The target was the ATP-cone domain of the transcriptional repressor NrdR from Pelotomaculum thermopropionicum.

Target sequence: LIVVKKDGRREAFHRQKLLQGLIKACQKRPVSTEKLEAIVDGIERELRQTMEPEIKSQYIGELVMERLRKLDEVAYVRFASVYREFRDAES

Starting minibinder sequence: MTPAQKKEKARLKRILDRLAAQIIEIFEQLAKRPGDDSPKTRQLRRRLKRAIDAFAYHNKKHAAL

In silico complex, binder last:
């Protein structure tokens, strides 16, 4: 599964980056690490079901935020903040 | 990224951090009132929704940069 960045660069899907962002967003929230891993697994499953060889990185972030917002709106807000910082640090 | 884009991104970050703090504070107040339907609690829920909507709006602009 290939992730296409906004500038056109291609990278393999980074499960660890997403999981790290989810863990940080859920600090002090009643959300177990197991639920966060299930979210990552569910997103991977959904991406595979699209049958597309390449996925935009922003689309993955949107999928995460969608699932988090339904689970815990506060975690959603924190994830969006952590994901933003994580992206900025990588540049 | 241009210096102008860096400035706008930093500006949006300040707005997002302020909104996130507001959202967390409001949510903590609501967590103390499970199942409550008082006018104060309904006002808190409306404030929470407005703050989350504003956060989502600015977050989309930040992500576009």
């Amino acid at each position: 599964l290939i992730v296409v960045k906004k500038d056109g660069r291609r990278e393999a899907f980074h499960r660890q980056k997403l999981l790290q962002g989810l863990i940080k967003a859920c600090q002090k929230r009643p959300v177990s690490t197991e639920k966060l891993e299930a979210i990552v697994d569910g997103i991977e499953r959904e991406l595979r079901q699209t049958m597309e060889p390449e996925i935009k990185s922003q689309y993955i972030g949107e999928l995460v935020m969608e699932r988090l917002r339904k689970l815990d709106e506060v975690a959603y807000v924190r994830f969006a903040s952590v994901y933003r910082e994580f992206r900025d640090a990588e540049s | 990224m241009t210096p102008a884009q860096k400035k706008e991104k930093a500006r949006l970050k300040r707005i997002l951090d302020r909104l996130a703090a507001q959202i967390i504070e409001i949510f903590e107040q609501l967590a103390k009132r499970p199942g409550d339907d008082s006018p104060k609690t309904r006002q808190l829920r409306r404030r929470l929704k407005r703050a989350i909507d504003a956060f989502a709006y600015h977050n989309k602009k930040h992500a576009a940069l």

Every structure and outcome here was a computational prediction, not a laboratory measurement.

## Trial 1: binder Ala63

The predicted effect of p.Ala63Glu on binding was neutral. In helix 2, alanine had only grazed target Lys6, Gln58 and Arg87. Glutamate made a backbone hydrogen bond to Lys6 and a salt bridge with Arg87, perhaps only repaying the cost of shedding water. The starting design remained the parent, the best so far.

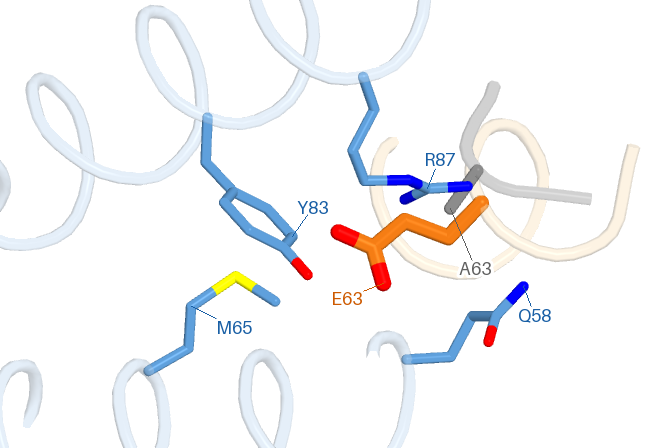
Substitution p.Ala63Glu, with the old side chain gray, the new one orange, and target Gln58, Met65, Tyr83 and Arg87 blue. Dashes in these pictures mark polar contacts in a single prediction; the discussion ignores those that don't recur across predictions.

## Trial 2: binder Ile24

Against the parent, p.Ile24Glu had the advantage in predicted binding. Isoleucine in helix 1 had rested against target Arg78, whereas glutamate formed a salt bridge with it, probably a better match for its positive charge. Binder Lys49 also paired with target Glu73, and binder Ala56 met target Tyr76. This variant became the parent.

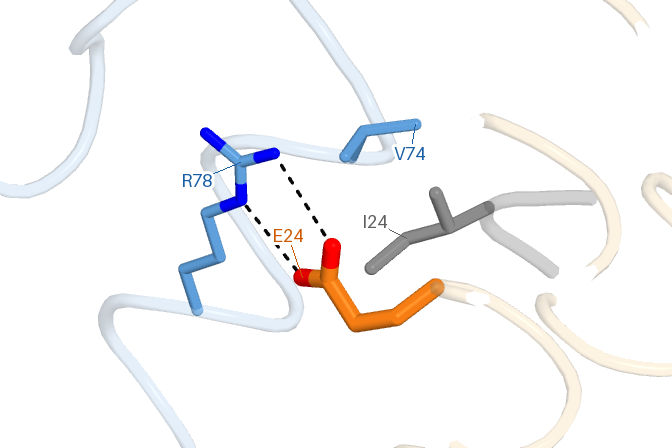
Substitution p.Ile24Glu beside target Val74 and Arg78.

## Trial 3: binder Ala20

With p.Ala20Gly, binding was expected to stay level with the parent. Alanine in helix 1 had brushed target Val77 and Ser81, and glycine brushed only Val77. The methyl group apparently contributed little, and the parent was retained.

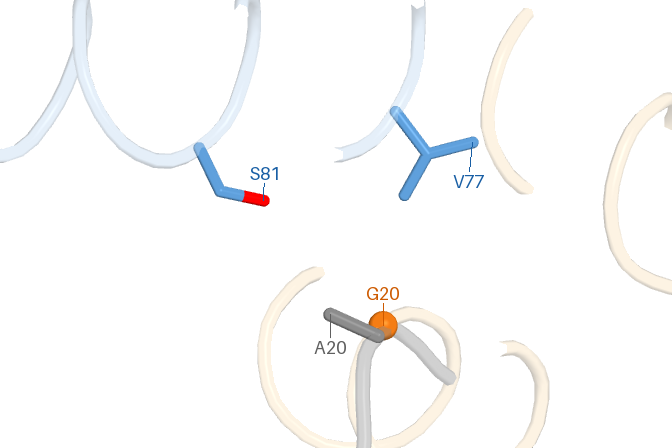
Substitution p.Ala20Gly with target Val77 and Ser81.

## Trial 4: binder Leu16

The substitution p.Leu16Gln was computed to be neutral for binding. Like leucine, glutamine lay against target Arg84, and it added a hydrogen bond to that residue. Either side chain seemed to suit this helix 1 site, and leucine stayed.

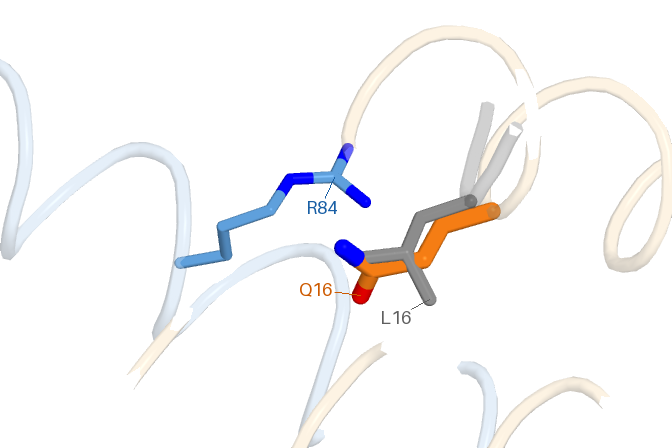
Substitution p.Leu16Gln near target Arg84.

## Trial 5: binder Ile23

Between p.Ile23Asp and the parent, predicted binding favored the parent by a wide margin. Isoleucine in helix 1 had packed against target Val77, but the variant could not be placed reliably on the target. A charge facing this nonpolar surface was probably costly.

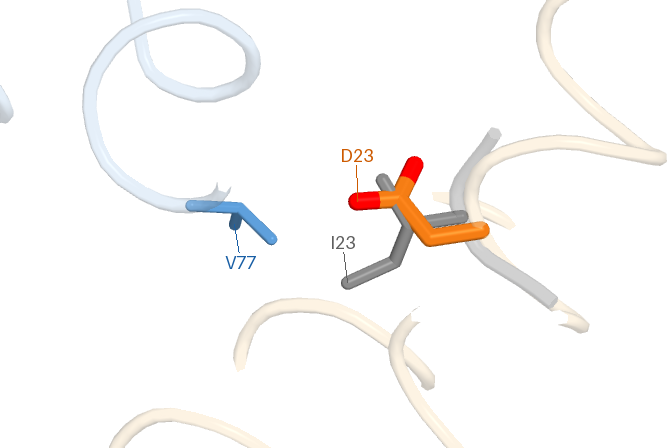
Substitution p.Ile23Asp, overlaid on the parent's pose, with target Val77.

## Trial 6: binder Phe27

With p.Phe27Ala, binding was expected to increase greatly over the parent. Phenylalanine in helix 1 had leaned on target Arg29. Alanine sat against target Val74, which binder Ile23 and Leu48 now also reached. Removing the bulky ring may have let both helices settle around that valine. The substitution was carried forward.

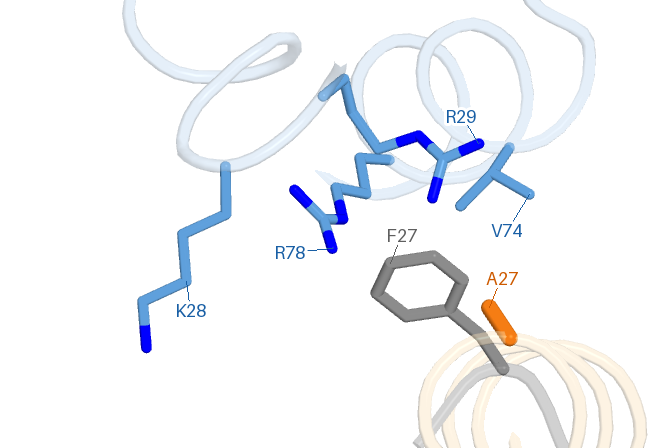
Substitution p.Phe27Ala with target Lys28, Arg29, Val74 and Arg78.

## Trial 7: binder Ala20

For p.Ala20Arg, the modelled effect on binding was neutral. Where alanine had scarcely reached target Val77 and Ser81, arginine packed against both and against target Arg78. Bringing positive charges together may have offset the added packing. Alanine was kept.

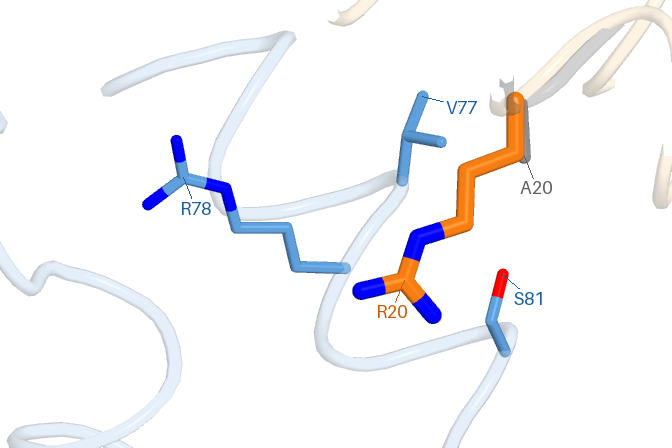
Substitution p.Ala20Arg beside target Val77, Arg78 and Ser81.

## Trial 8: binder Ala56

Compared with p.Ala56Val, the parent held the advantage in predicted binding. Alanine in helix 2 had fitted against target Tyr76, and valine touched target Arg69 as well. The branched side chain may have crowded the site, and valine also suits helices less well.

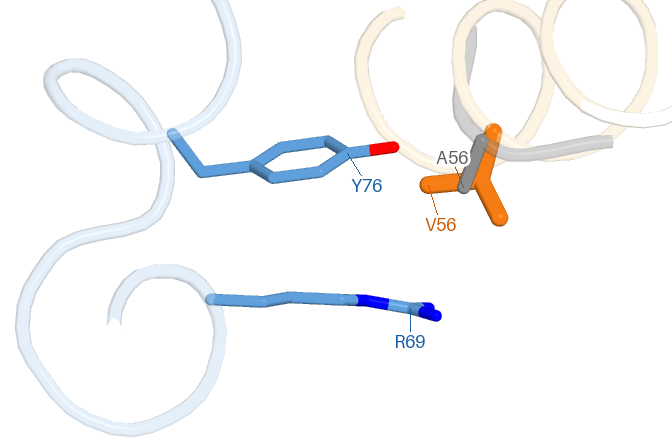
Substitution p.Ala56Val near target Arg69 and Tyr76.

## Trial 9: binder Leu48

With p.Leu48Ser, binding was expected to fall far below that of the parent. Leucine in helix 2 had rested on target Val74, while the variant's position on the target was uncertain. Small, polar serine presumably could not replace that hydrophobic packing.

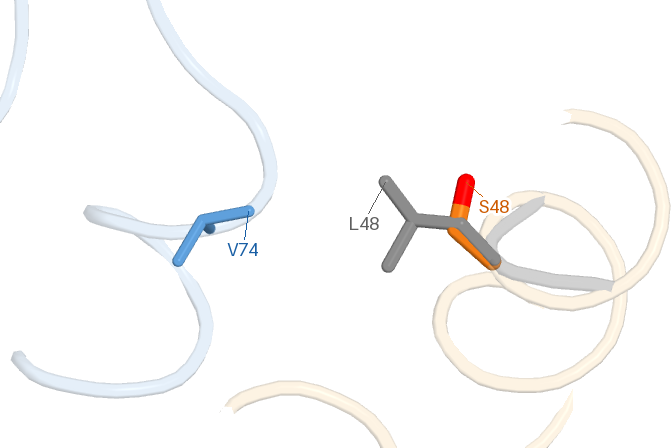
Substitution p.Leu48Ser, superimposed on the parent's pose, with target Val74.

## Trial 10: binder Leu48

The predicted effect of p.Leu48Trp on binding was unfavorable. Unlike leucine, tryptophan only skimmed target Val74, along with Glu73. Binder Ile23 and Ala27 lost their hold on Val74 too, suggesting that the large ring wedged the surfaces apart. Binder Lys49 no longer lay near the like charge of target Arg69, but any relief was evidently insufficient.

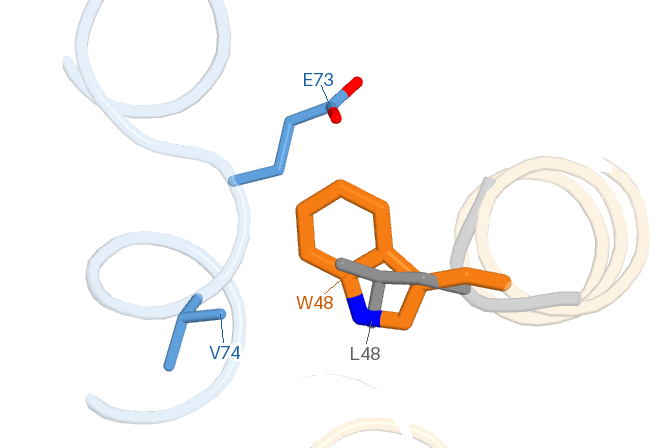
Substitution p.Leu48Trp beside target Glu73 and Val74.

## Trial 11: binder Asp17

In computed binding, p.Asp17Trp tied with the parent. Aspartate in helix 1 had formed a salt bridge with target Arg84 while lying near negatively charged target Glu85. Tryptophan merely grazed Glu85, and binder Leu16 lost its packing against Arg84. Lost attraction and relieved repulsion may have cancelled. Aspartate stayed.

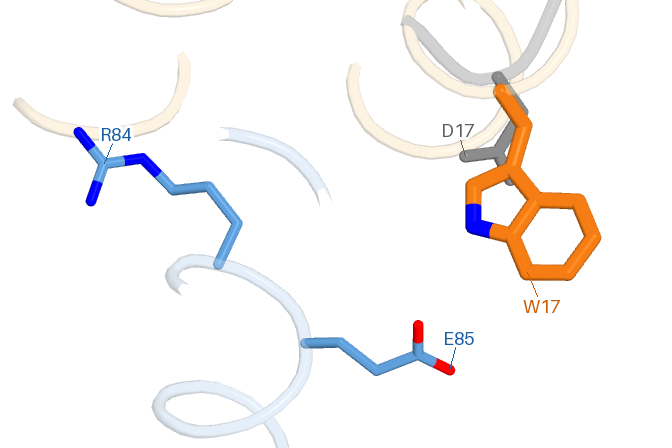
Substitution p.Asp17Trp with target Arg84 and Glu85.

## Trial 12: binder Lys13

With p.Lys13Asn, binding was expected to rise relative to the parent. Lysine in helix 1 had hardly reached target Arg84, whereas asparagine formed hydrogen bonds to target Arg84 and Asp88. Its neutral amide, both donor and acceptor, plausibly suited these oppositely charged partners. This variant became the parent.

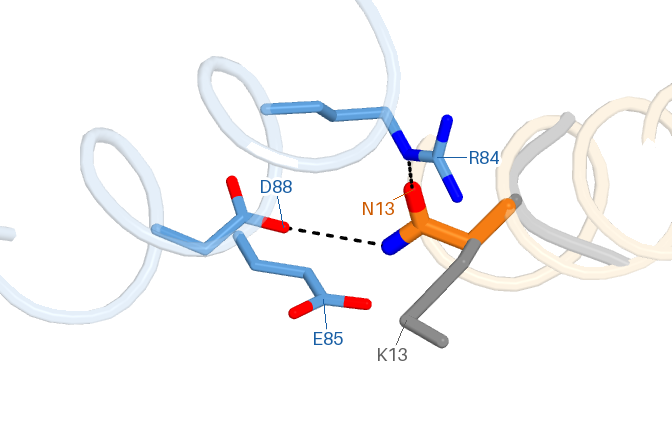
Substitution p.Lys13Asn near target Arg84, Glu85 and Asp88.

## Trial 13: binder Ala56

The substitution p.Ala56Glu was modelled as unfavorable for binding. Glutamate preserved alanine's contact with target Tyr76 and added packing and a salt bridge with target Arg69. Since valine had also fared worse, limited room was a plausible explanation, whatever the added chemistry.

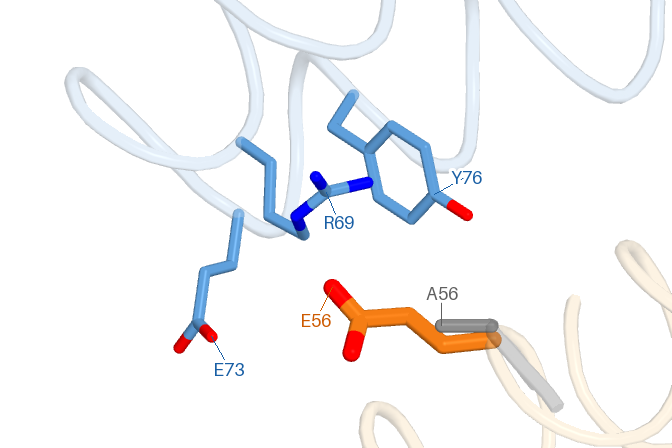
Substitution p.Ala56Glu with target Arg69, Glu73 and Tyr76.

## Trial 14: binder Ile52

Comparing p.Ile52Val with the parent gave a tie in predicted binding. Isoleucine in helix 2 had lain against target Glu73, and valine met both Glu73 and target Tyr76. The shorter branched side chain seemed equally adequate but was not adopted.

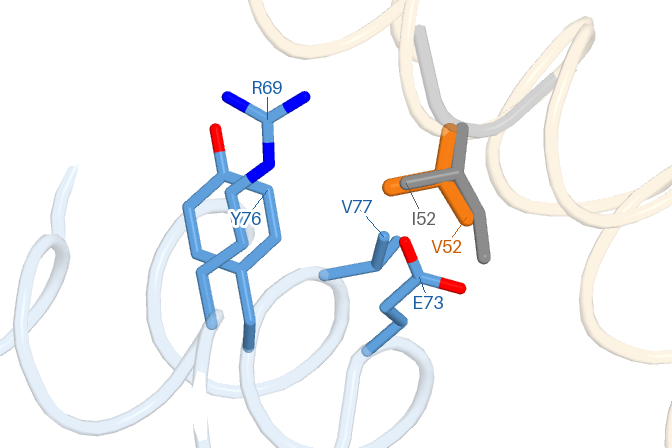
Substitution p.Ile52Val beside target Arg69, Glu73, Tyr76 and Val77.

## Trial 15: binder Arg45

With p.Arg45Lys, binding was expected to match that of the parent. Neither residue made lasting contact with the target from this helix 2 position, and the charge was conserved, which probably explained the result. Arginine remained.

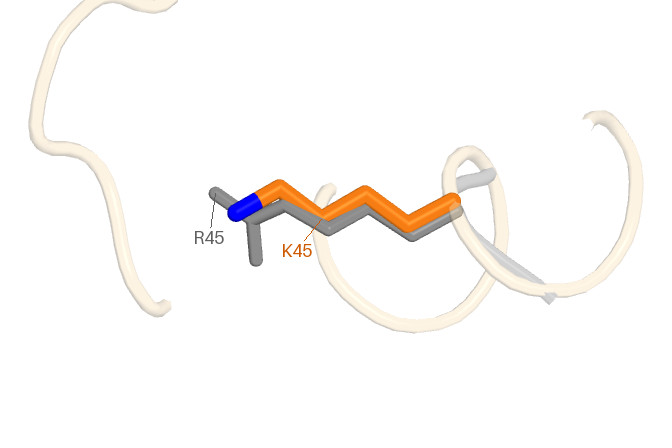
Substitution p.Arg45Lys, with no target residue close enough to show.

## Trial 16: binder Phe55

For p.Phe55Val, the computed effect on binding was unfavorable. Phenylalanine in helix 2 had spanned target Tyr76, Val77 and Ala80, but valine reached only Val77. Binder Ala56 lost contact with Tyr76, although binder Ile52 gained it. The ring's broad coverage was probably what mattered.

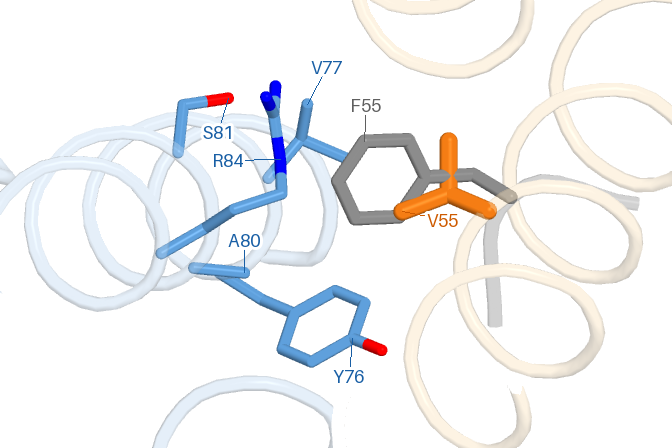
Substitution p.Phe55Val with target Tyr76, Val77, Ala80, Ser81 and Arg84.

## Trial 17: binder Lys9

Set against the parent, p.Lys9Glu came out even in predicted binding. Lysine in helix 1 had formed a salt bridge with target Asp88 while lying near the like charge of target Lys6. Glutamate traded both for a negative charge near Asp88. The contacts did not fully explain the tie, and lysine was retained.

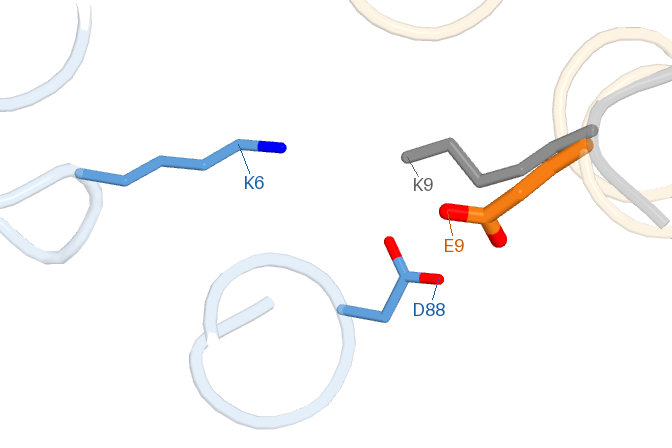
Substitution p.Lys9Glu near target Lys6 and Asp88.

## Trial 18: binder Lys61

With p.Lys61Arg, binding was expected to remain at the parent's level. Neither positive side chain engaged the target consistently from this helix 2 site, so the interface probably changed little. The parent was kept.

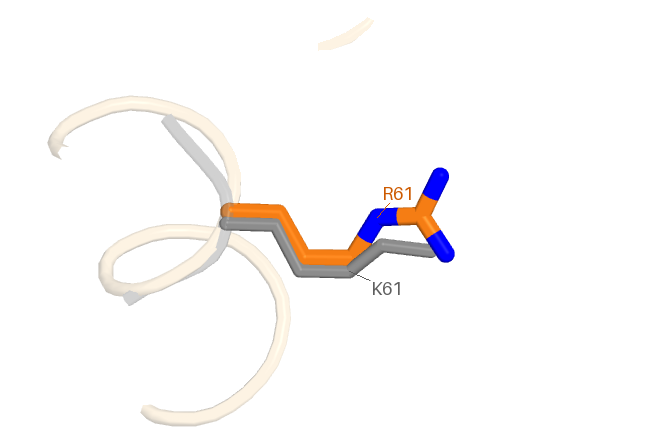
Substitution p.Lys61Arg, with no target residue near enough to draw.

## What the predictions favored

The best design carried p.Lys13Asn, p.Ile24Glu and p.Phe27Ala. Its predicted binding was far better than that of the starting design, and its interface was modelled with confidence.

Final sequence: MTPAQKKEKARLNRILDRLAAQIEEIAEQLAKRPGDDSPKTRQLRRRLKRAIDAFAYHNKKHAAL

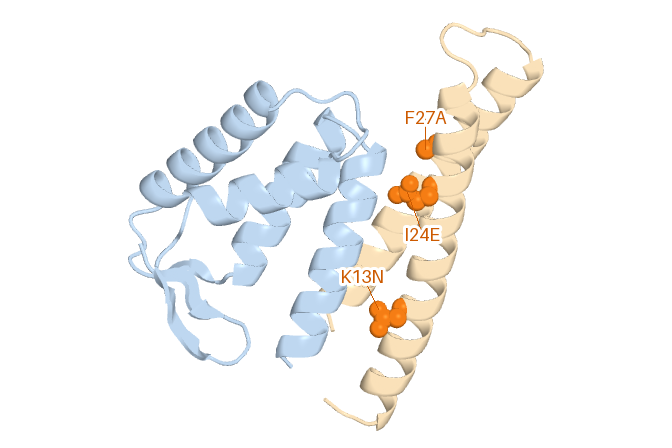
The final complex, with the target pale blue, the binder pale orange, and side chains differing from the start as orange spheres.

The predictions favored a closely fitted hydrophobic center over target Val74, Tyr76, Val77 and Ala80. On the binder, this meant aliphatic Ile23 and Leu48, aromatic Phe55, and small Ala27 and Ala56. Binder position 52 accepted isoleucine or valine.

Around that center, they favored complementary polar groups: binder Glu24 opposite target Arg78, and binder Asn13 reaching target Arg84 and Asp88. Binder Lys49 and Asp53 paired with target Glu73 and Arg69, respectively, and binder His62 lay against target Arg84, but these positions were never varied. Binder positions 9, 16, 17, 20, 45, 61 and 63 tolerated the substitutions tried, so an added salt bridge or hydrogen bond did not guarantee a predicted gain.

The changes to avoid, by these predictions, were extra bulk at binder positions 27, 48 and 56, loss of the ring at 55, and above all short polar or charged side chains in place of Ile23 or Leu48.